Biochemist: Which surface does this nanobody cover on its target, a probable uroporphyrin-III C-methyltransferase?

The target sequence is MAKVGVRVKVKRIYWPRDPDDGPWVLVERLWPRGVRRGSVDLWMKEAAPSPELRKWFSHDPSKWEEFRTRYLEELSRNPAVEELLEIARRGNVTLVYSARDEEHNGAVVLREFLEKALEG

The starting binder is EVQLVESGGGLVQTGGSLRLSCTASGSLFDFVGTGWYRQVPGTQYELVAGILILGSTEYEDSVKGRFTISRDNAKNTLYLQMNSLKPEDTGMYYCAGLYAPGGYYSWGQGTQVTVSS

The two are predicted to dock like this:
């Protein structure tokens, strides 16, 4: 279900593609198991959380607020984000992720960052 | 729709170099990304090198340091400089544009690269 600011969507990579998704952009450092290369339009590893931050977080929800803060800070200095912003200015884009936790993953934070940048 | 035409393939010895060109009939910026793909006989297409709207590049691990993608926006041309070629690089190389407005992709007809020992 899309929220206000529908230009940037977040979707689990294992779910079906919808016609209005726009390009699917994988923002994880490692290619997910069981995913065909053709199902993703762009693989932008450089926009994913740093390896150090990912290891520290280890999908632990109790660490979520600190992870979010640190990842937003990484994104503020990350030139790869400009490519994503340019794609999102052209139309809908879907950030895809492999984690089972739909609420506590890097794509959710990245969407927040992109949506704020598109408003400004 | 933007059409893509590859050239520059051929037969080369191991360690040699080739430069592939891909000329577009319109702007490469119609795509969210452009790149070179290859198909080794009996395999799926794989991305060799790609370049995004603002110029960020990516490379398949086995070609990093040996291949360089670039583009000339004034000529609507995408290049792949391939150095230190290996027999494993043998395949059909395609220029591709990803996800243009309207959701379409463009592929060239391919150019053959053959690396002999």
């Amino acid at each position: 279900m899309a929220k206000v600011g529908v230009r940037v969507k977040v979707k689990r990579i294992y779910w079906p593609r919808d016609p209005d998704d726009g390009p699917w952009v994988l923002v994880e450092r490692l290619w997910p198991r069981g995913v065909r290369r053709g199902s993703v339009d762009l693989w932008m590893k450089e926009a994913a959380p740093s390896p150090e931050l990912r290891k520290w977080f280890s999908h632990d929800p109790s660490k979520w607020e600190e992870f979010r803060t640190r990842y937003l800070e990484e994104l503020s200095r990350n030139p790869a984000v400009e490519e994503l912003l340019e794609i999102a200015r052209r139309g809908n884009v879907t950030l895809v992720y492999s984690a089972r936790d739909e609420e506590h993953n890097g794509a959710v934070v990245l969407r927040e960052f992109l949506e704020k940048a598109l408003e400004g | 729709e933007v059409q893509l035409v590859e050239s520059g393939g051929g037969l080369v010895q191991t360690g040699g170099s080739l430069r592939l060109s891909c000329t577009a009939s319109g702007s490469l910026f119609d795509f969210v990304g452009t790149g070179w793909y290859r198909q080794v006989p009996g395999t799926q297409y794989e991305l060799v090198a790609g370049i995004l709207i603002l110029g960020s590049t990516e490379y398949e691990d086995s070609v990093k340091g040996r291949f360089t993608i670039s583009r000339d926006n004034a000529k609507n041309t995408l290049y792949l400089q391939m150095n230190s070629l290996k027999p494993e690089d043998t395949g059909m190389y395609y220029c591709a544009g990803l996800y243009a407005p309207g959701g379409y992709y463009s592929w060239g007809q391919g150019t053959q690269v053959t690396v002999s020992s």

Structural biologist: It covers a helix bearing target E82, E83, E86, I87 and R90, and loops around G22, P23 and D41 to M44. Numbering runs sequentially along each chain, without an antibody scheme. All structures and outcomes here are computed, not measured in an assay.

Biochemist: What would you expect from E to Q at binder position 58, in CDR2? The glutamate only grazes target W43.

Structural biologist: Expect stronger binding, probably. Glutamine hydrogen-bonds to target E46 and the W43 backbone. A neutral hydrogen-bond donor likely suits that acidic neighbour better than another acid does. This candidate becomes the parent sequence.

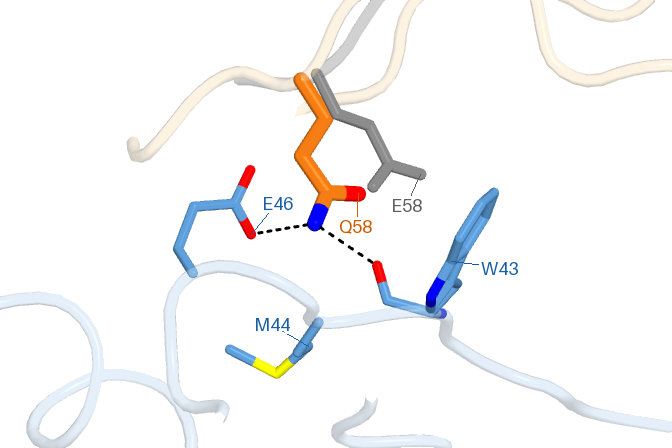
E to Q at position 58 beside target W43, M44 and E46, with the old side chain gray, the new orange and the target blue. Only one of the repeated predictions is pictured each time, with dashes for its possible hydrogen bonds; the description keeps to bonds found in a majority of the models.

Biochemist: Is S to G at position 56, with Q to L at 58, a gain or a loss? Q58 makes those bonds, while S56 packs against target E83 and bonds to it through backbone and side chain.

Structural biologist: A predicted loss. G56 keeps only the backbone bond, and L58 merely brushes target L42, W43 and E46. The lost polar contacts probably outweigh a new salt bridge from binder D61 to target K45.

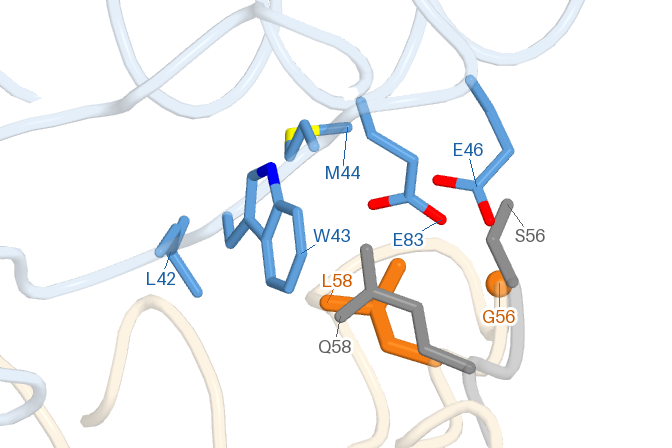
S to G at 56 and Q to L at 58, with target W43, E46 and E83.

Biochemist: Tell me plainly whether D to T at position 30, F to G at 31 and Y to D at 99 help or harm. The CDR1 pair skims target R90; Y99, in CDR3, lies against target G22 and P23, bonding to the G22 backbone.

Structural biologist: They harm predicted binding badly, leaving no reliable pose. Losing the tyrosine's contacts may contribute, but the replacements cannot be separated.

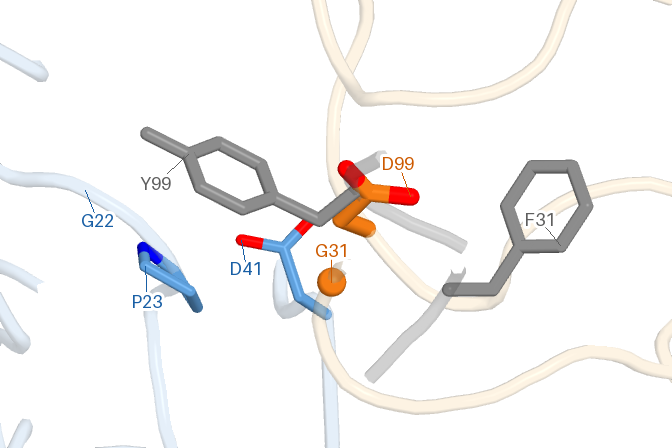
Y to D at 99 and F to G at 31, with target G22, P23 and D41.

Biochemist: Explain briefly how I to R at position 53, with L to G at 98, changes binding. I53 rests on target E86, I87 and R90, its backbone bonded to E83; L98 brushes target D41 and L42.

Structural biologist: It sharply erodes modelled binding, and the placement becomes uncertain. Arginine may be repelled by target R90, or glycine may loosen CDR3.

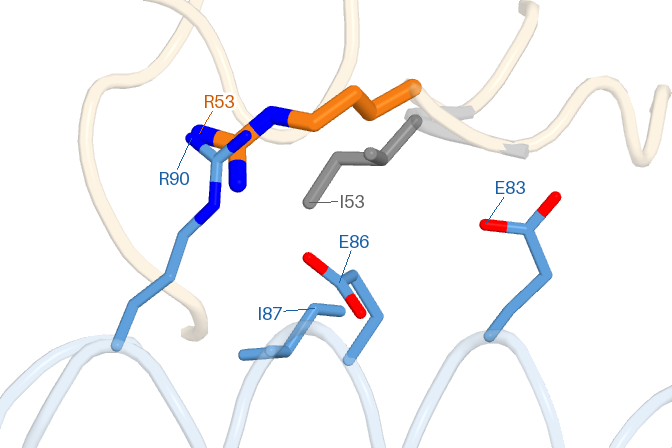
I to R at 53, overlaid on the parent pose, with target E83, E86, I87 and R90.

Biochemist: What does L to W at position 54 do to the strength of the complex? This CDR2 leucine lies along target E82, E83 and E86, with a backbone bond to E83.

Structural biologist: Weakens it greatly in the prediction, with no dependable pose. The bulky ring probably crowds the helix where the binder's backbone must approach.

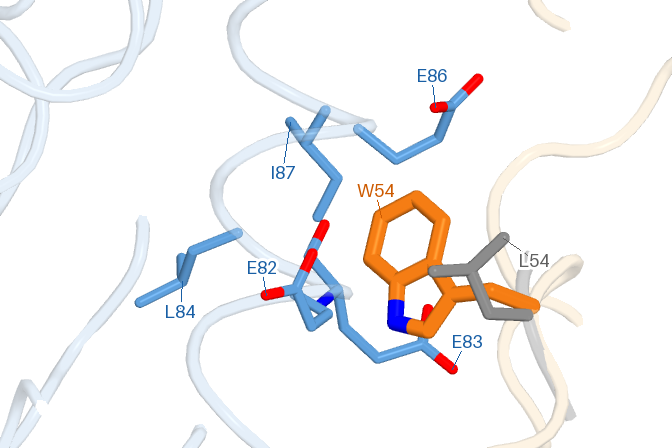
L to W at 54, overlaid on the parent pose, with target E82, E83 and E86.

Biochemist: True or false: L to H at position 54, with Y to S at 99, makes a weaker binder. That alters both the helix contact and the contact with target G22 and P23.

Structural biologist: True, it is predicted to be far weaker, with no trustworthy placement. Disturbing separate parts of the interface may compound the damage.

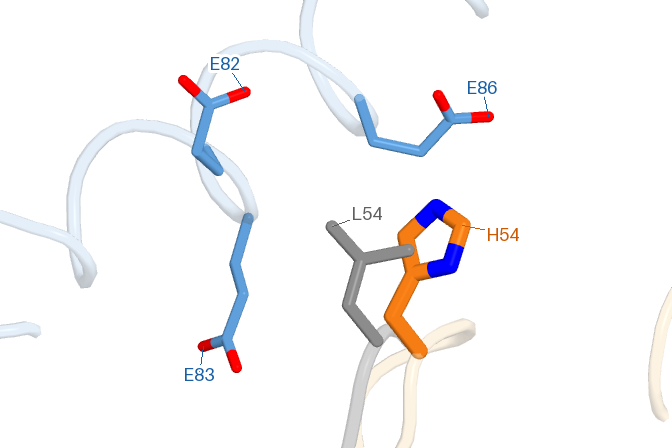
L to H at 54, with target E82, E83 and E86.

Biochemist: What would you expect from F to I at position 31, L to N at 52 and Y to S at 105? F31 grazes target R90, L52 presses against target M44 and E83, and Y105 packs and hydrogen-bonds with target D41.

Structural biologist: Expect much weaker binding. No clear pose emerges. Asparagine is plausibly too polar beside the methionine, although the other replacements could matter too.

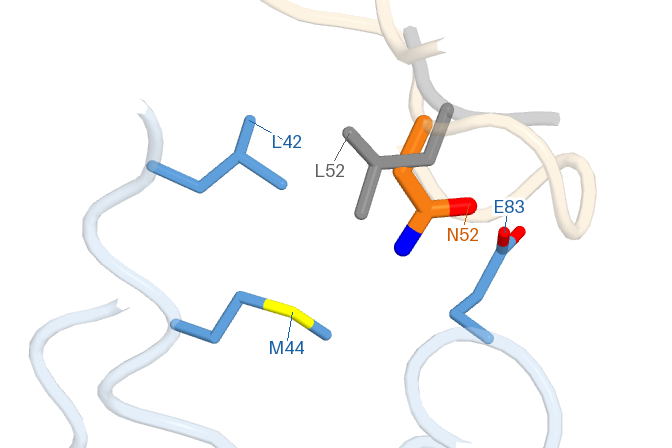
L to N at 52, overlaid on the parent pose, with target L42, M44 and E83.

Biochemist: Gain or loss for L to I at position 54, L to T at 98 and Y to F at 99? The originals meet the target's helix glutamates, the edge of D41 and L42, and G22 and P23, respectively.

Structural biologist: Seemingly a large loss, with the computed pose unresolved. Isoleucine branches next to the backbone and phenylalanine lacks the hydroxyl, so even these mild-looking replacements could be costly.

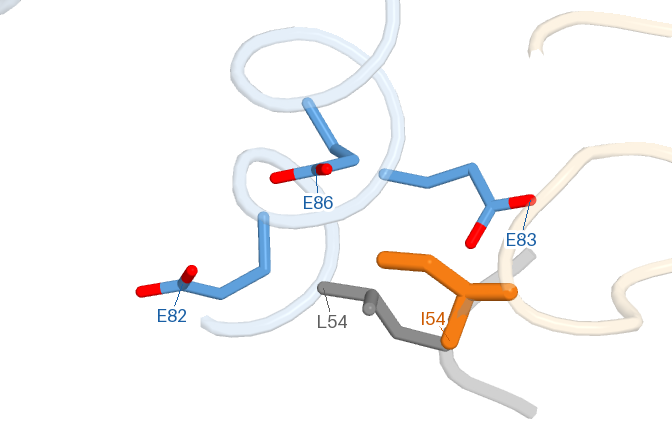
L to I at 54, with target E82, E83 and E86.

Biochemist: Do F to W at position 31, I to D at 53 and L to F at 54 help or harm? F31 skims target R90, and the others cover the helix.

Structural biologist: They severely harm predicted binding, and no placement is convincing. Aspartate probably meets repulsion from target E83 and E86, while the ring at 54 may fit poorly.

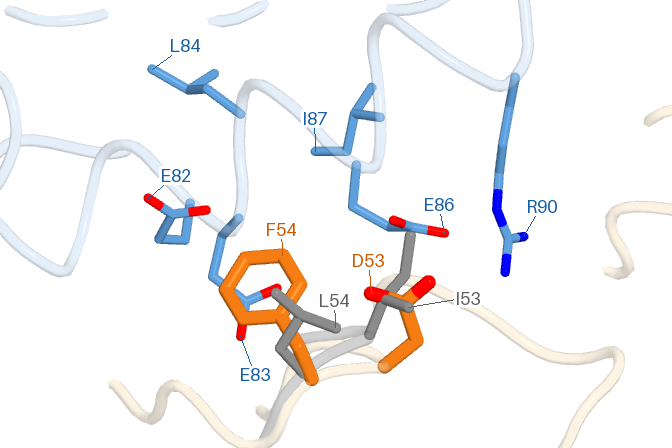
I to D at 53 and L to F at 54, overlaid on the parent pose, with target E83, E86 and R90.

Biochemist: How does F to L at position 31, with I to R at 53, change binding? Both originals reach target R90, F31 only faintly.

Structural biologist: It erodes computed binding heavily, leaving the pose in doubt. Arginine at 53 is again a suspect, though it appears only in combination.

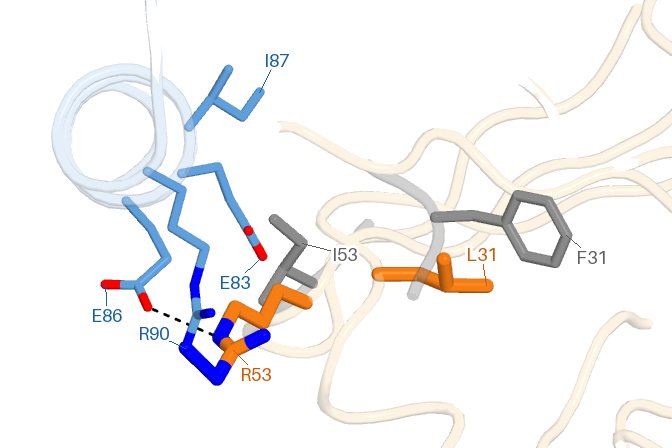
I to R at 53 and F to L at 31, with target E86, I87 and R90.

Biochemist: What do F to H at position 31, L to D at 52 and Q to H at 58 do to the complex? The originals graze target R90, lean on M44 and E83, and bond to W43 and E46, respectively.

Structural biologist: Weaken it greatly, as modelled, with no reliable contacts to read. A negative charge between target M44 and E83 is one likely cause.

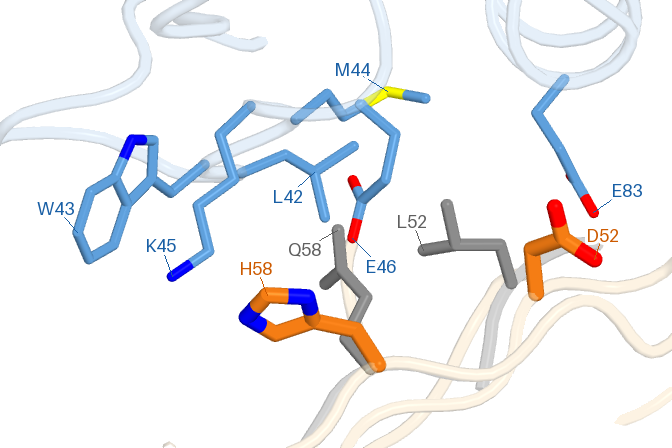
L to D at 52 and Q to H at 58, overlaid on the parent pose, with target M44, E46 and E83.

Biochemist: True or false: L to V at position 54 alone, against target E82, E83 and E86, weakens binding.

Structural biologist: True, predicted binding falls steeply and the pose is uncertain. Excess bulk cannot explain this one; valine may be too short, or branch too near the backbone.

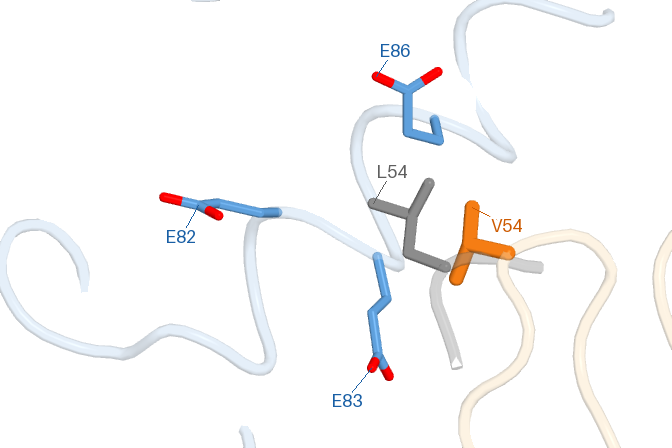
L to V at 54, with target E82, E83 and E86.

Biochemist: What would you expect from F to Q at position 31, at the fringe of target R90, with L to W at 54, on those glutamates?

Structural biologist: Expect far weaker binding, without a settled pose. Tryptophan alone does the same, and glutamine provides no rescue.

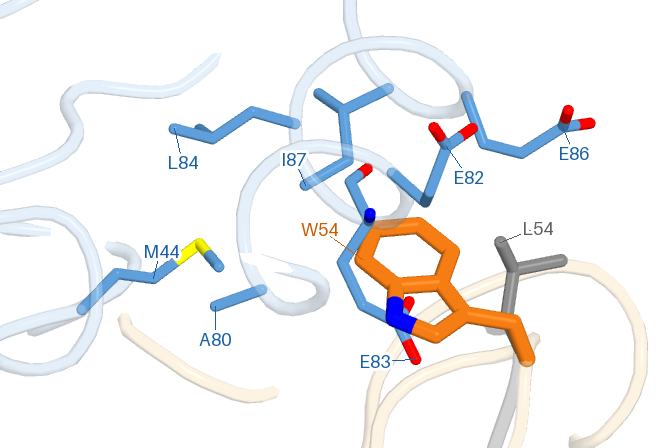
L to W at 54, overlaid on the parent pose, with target M44, E82, E83 and E86.

Biochemist: Is D to V at position 30, with Y to F at 99, a gain or a loss? D30 brushes target R90; Y99 covers target G22 and P23 and bonds to the G22 backbone.

Structural biologist: A large predicted loss. Neither new residue holds a steady target contact. The missing hydroxyl may matter, or valine may disturb CDR1.

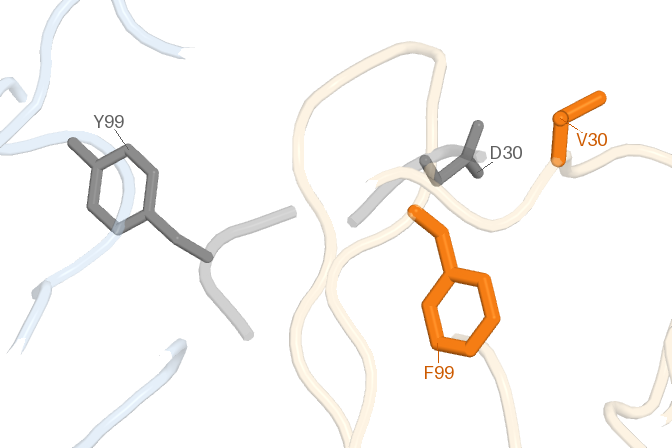
Y to F at 99 and D to V at 30, with the parent overlaid on the candidate's pose and no target residue within drawing range.

Biochemist: Do F to S at position 29, S to G at 56 and Y to K at 105 help or harm? The F29 backbone bonds to target R90, while S56 and Y105 pack and bond with target E83 and D41, respectively.

Structural biologist: They help predicted binding, and this becomes the parent sequence. S29 and G56 keep the backbone bonds, while K105 hardly reaches target D41. Binder V32 now meets target R90, and L98 meets target P23 and D41; I53 loses target R90 and Y99 loses target G22. The interface apparently resettles, so no single replacement earns the credit. G56 being acceptable here hints that L58 drove the earlier loss.

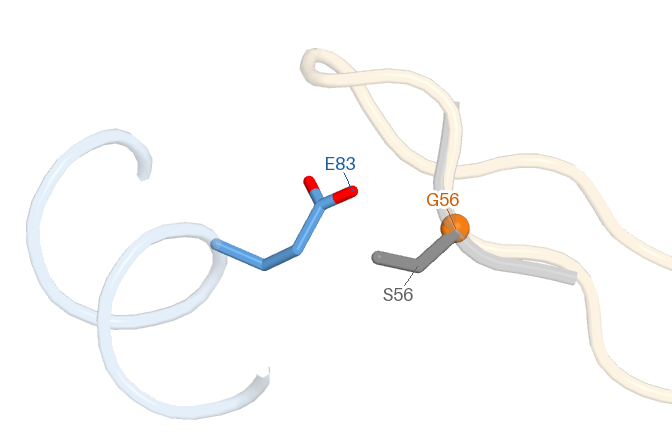
S to G at 56, with target E83.

Biochemist: How does P to L at position 101, in CDR3, change binding? The proline just reaches target R90.

Structural biologist: It leaves predicted binding about as is, so the parent sequence stays. Leucine skims target R90 and G91, and binder I53 regains R90. Position 101 seems too peripheral here to add much.

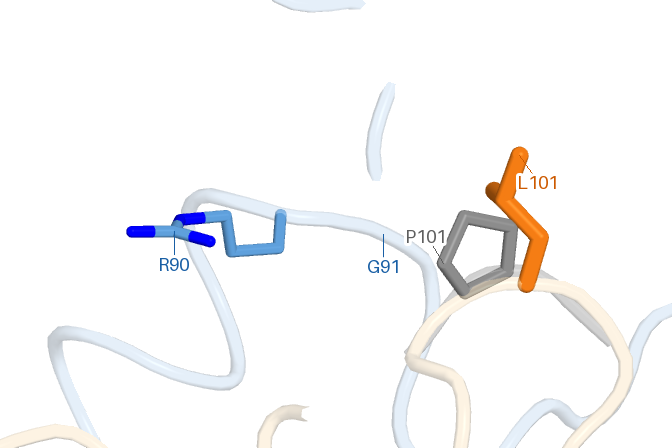
P to L at 101, with target R90 and G91.

Biochemist: What does I to Y at position 53 do to the complex? Isoleucine now rests on target E86, its backbone bonded to E83.

Structural biologist: Nothing notable in the prediction, and it is not kept. Tyrosine preserves those contacts and adds target R90. Binder D30 and Q44 gain bonds to target R90 and R37, respectively, but L98 leaves target P23 and L42, perhaps cancelling the benefit.

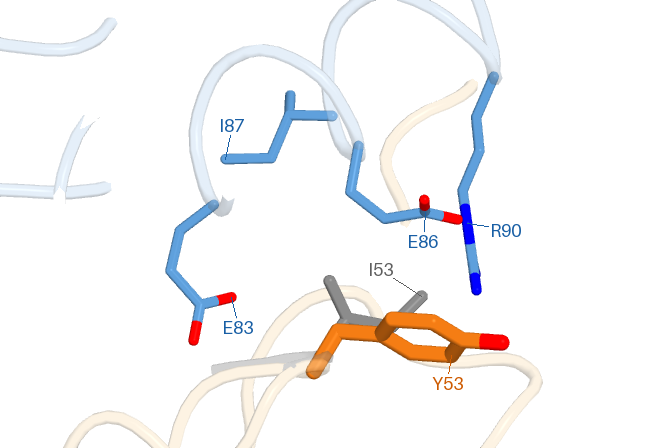
I to Y at 53, with target E83, E86, I87 and R90.

Biochemist: True or false: L to I at position 52, against target M44 and E83, weakens binding.

Structural biologist: False; computed binding barely shifts, and leucine stays. Isoleucine keeps the same partners, and binder I53 picks up target R90. Either hydrophobic shape seems to serve.

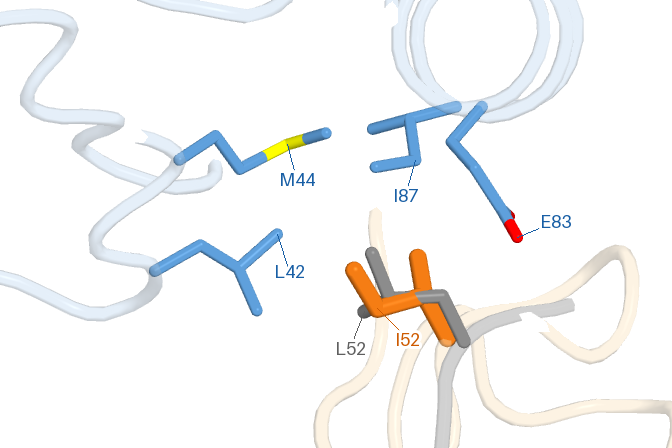
L to I at 52, with target L42, M44, E83 and I87.

Biochemist: What would you expect from G to Q at position 33, with L to K at 54? The CDR1 glycine has no stable target contact, and the leucine still lies along target E82, E83 and E86.

Structural biologist: Expect stronger binding, probably; both are carried forward. Q33 reaches target L42, and K54 keeps leucine's packing and backbone bond. Binder D30 bonds to target R90, L52 gains target L42 and A100 gains target I87, while L98 loses target P23 and L42. Lysine's slender, positive chain plausibly suits the glutamates, though no salt bridge appears and Q33 could be responsible instead.

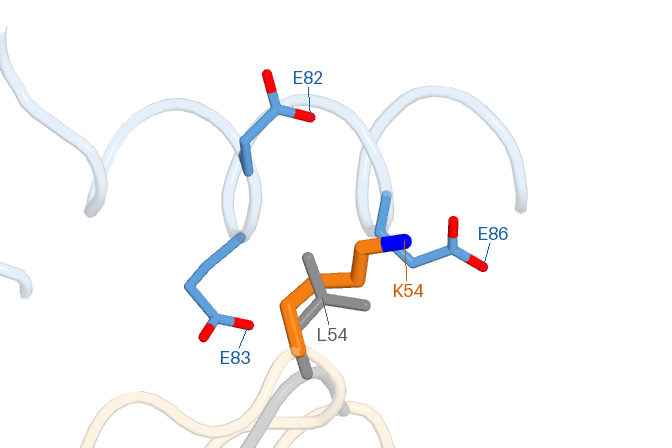
L to K at 54, with target E82, E83 and E86.

Biochemist: Which candidate is best overall?

Structural biologist: That one, with a confident modelled interface and far better predicted binding than the start. It carries S29, Q33, K54, G56, Q58 and K105.

Its sequence is EVQLVESGGGLVQTGGSLRLSCTASGSLSDFVQTGWYRQVPGTQYELVAGILIKGGTQYEDSVKGRFTISRDNAKNTLYLQMNSLKPEDTGMYYCAGLYAPGGYKSWGQGTQVTVSS

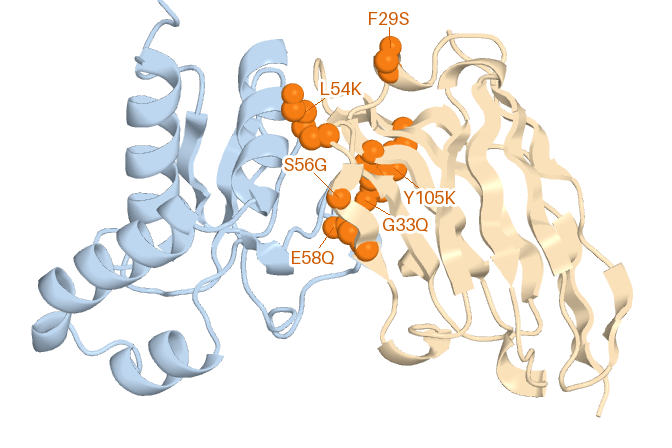
The whole final complex, target pale blue and binder pale orange, with side chains that differ from the start as orange spheres.

Biochemist: So what does this target want from a binder?

Structural biologist: The predictions favor a CDR2 whose backbone, from 53 to 56, hydrogen-bonds to target E83. Around it they favor leucine or isoleucine at 52 against target M44, an uncharged packing residue such as isoleucine or tyrosine at 53, lysine or leucine at 54, and glutamine at 58 for the target's W43 backbone.

Support comes from the binder's backbone at 29 and 30 bonding to target R90, V32 and A100 covering target I87 and R90, Q33 on target L42, and L98 and K105 at target D41.

They disfavor rings or branching next to the backbone at 54. Less certainly, since the evidence comes from combined replacements, they disfavor polar residues at 52, charges at 53 and giving up tyrosine at 99.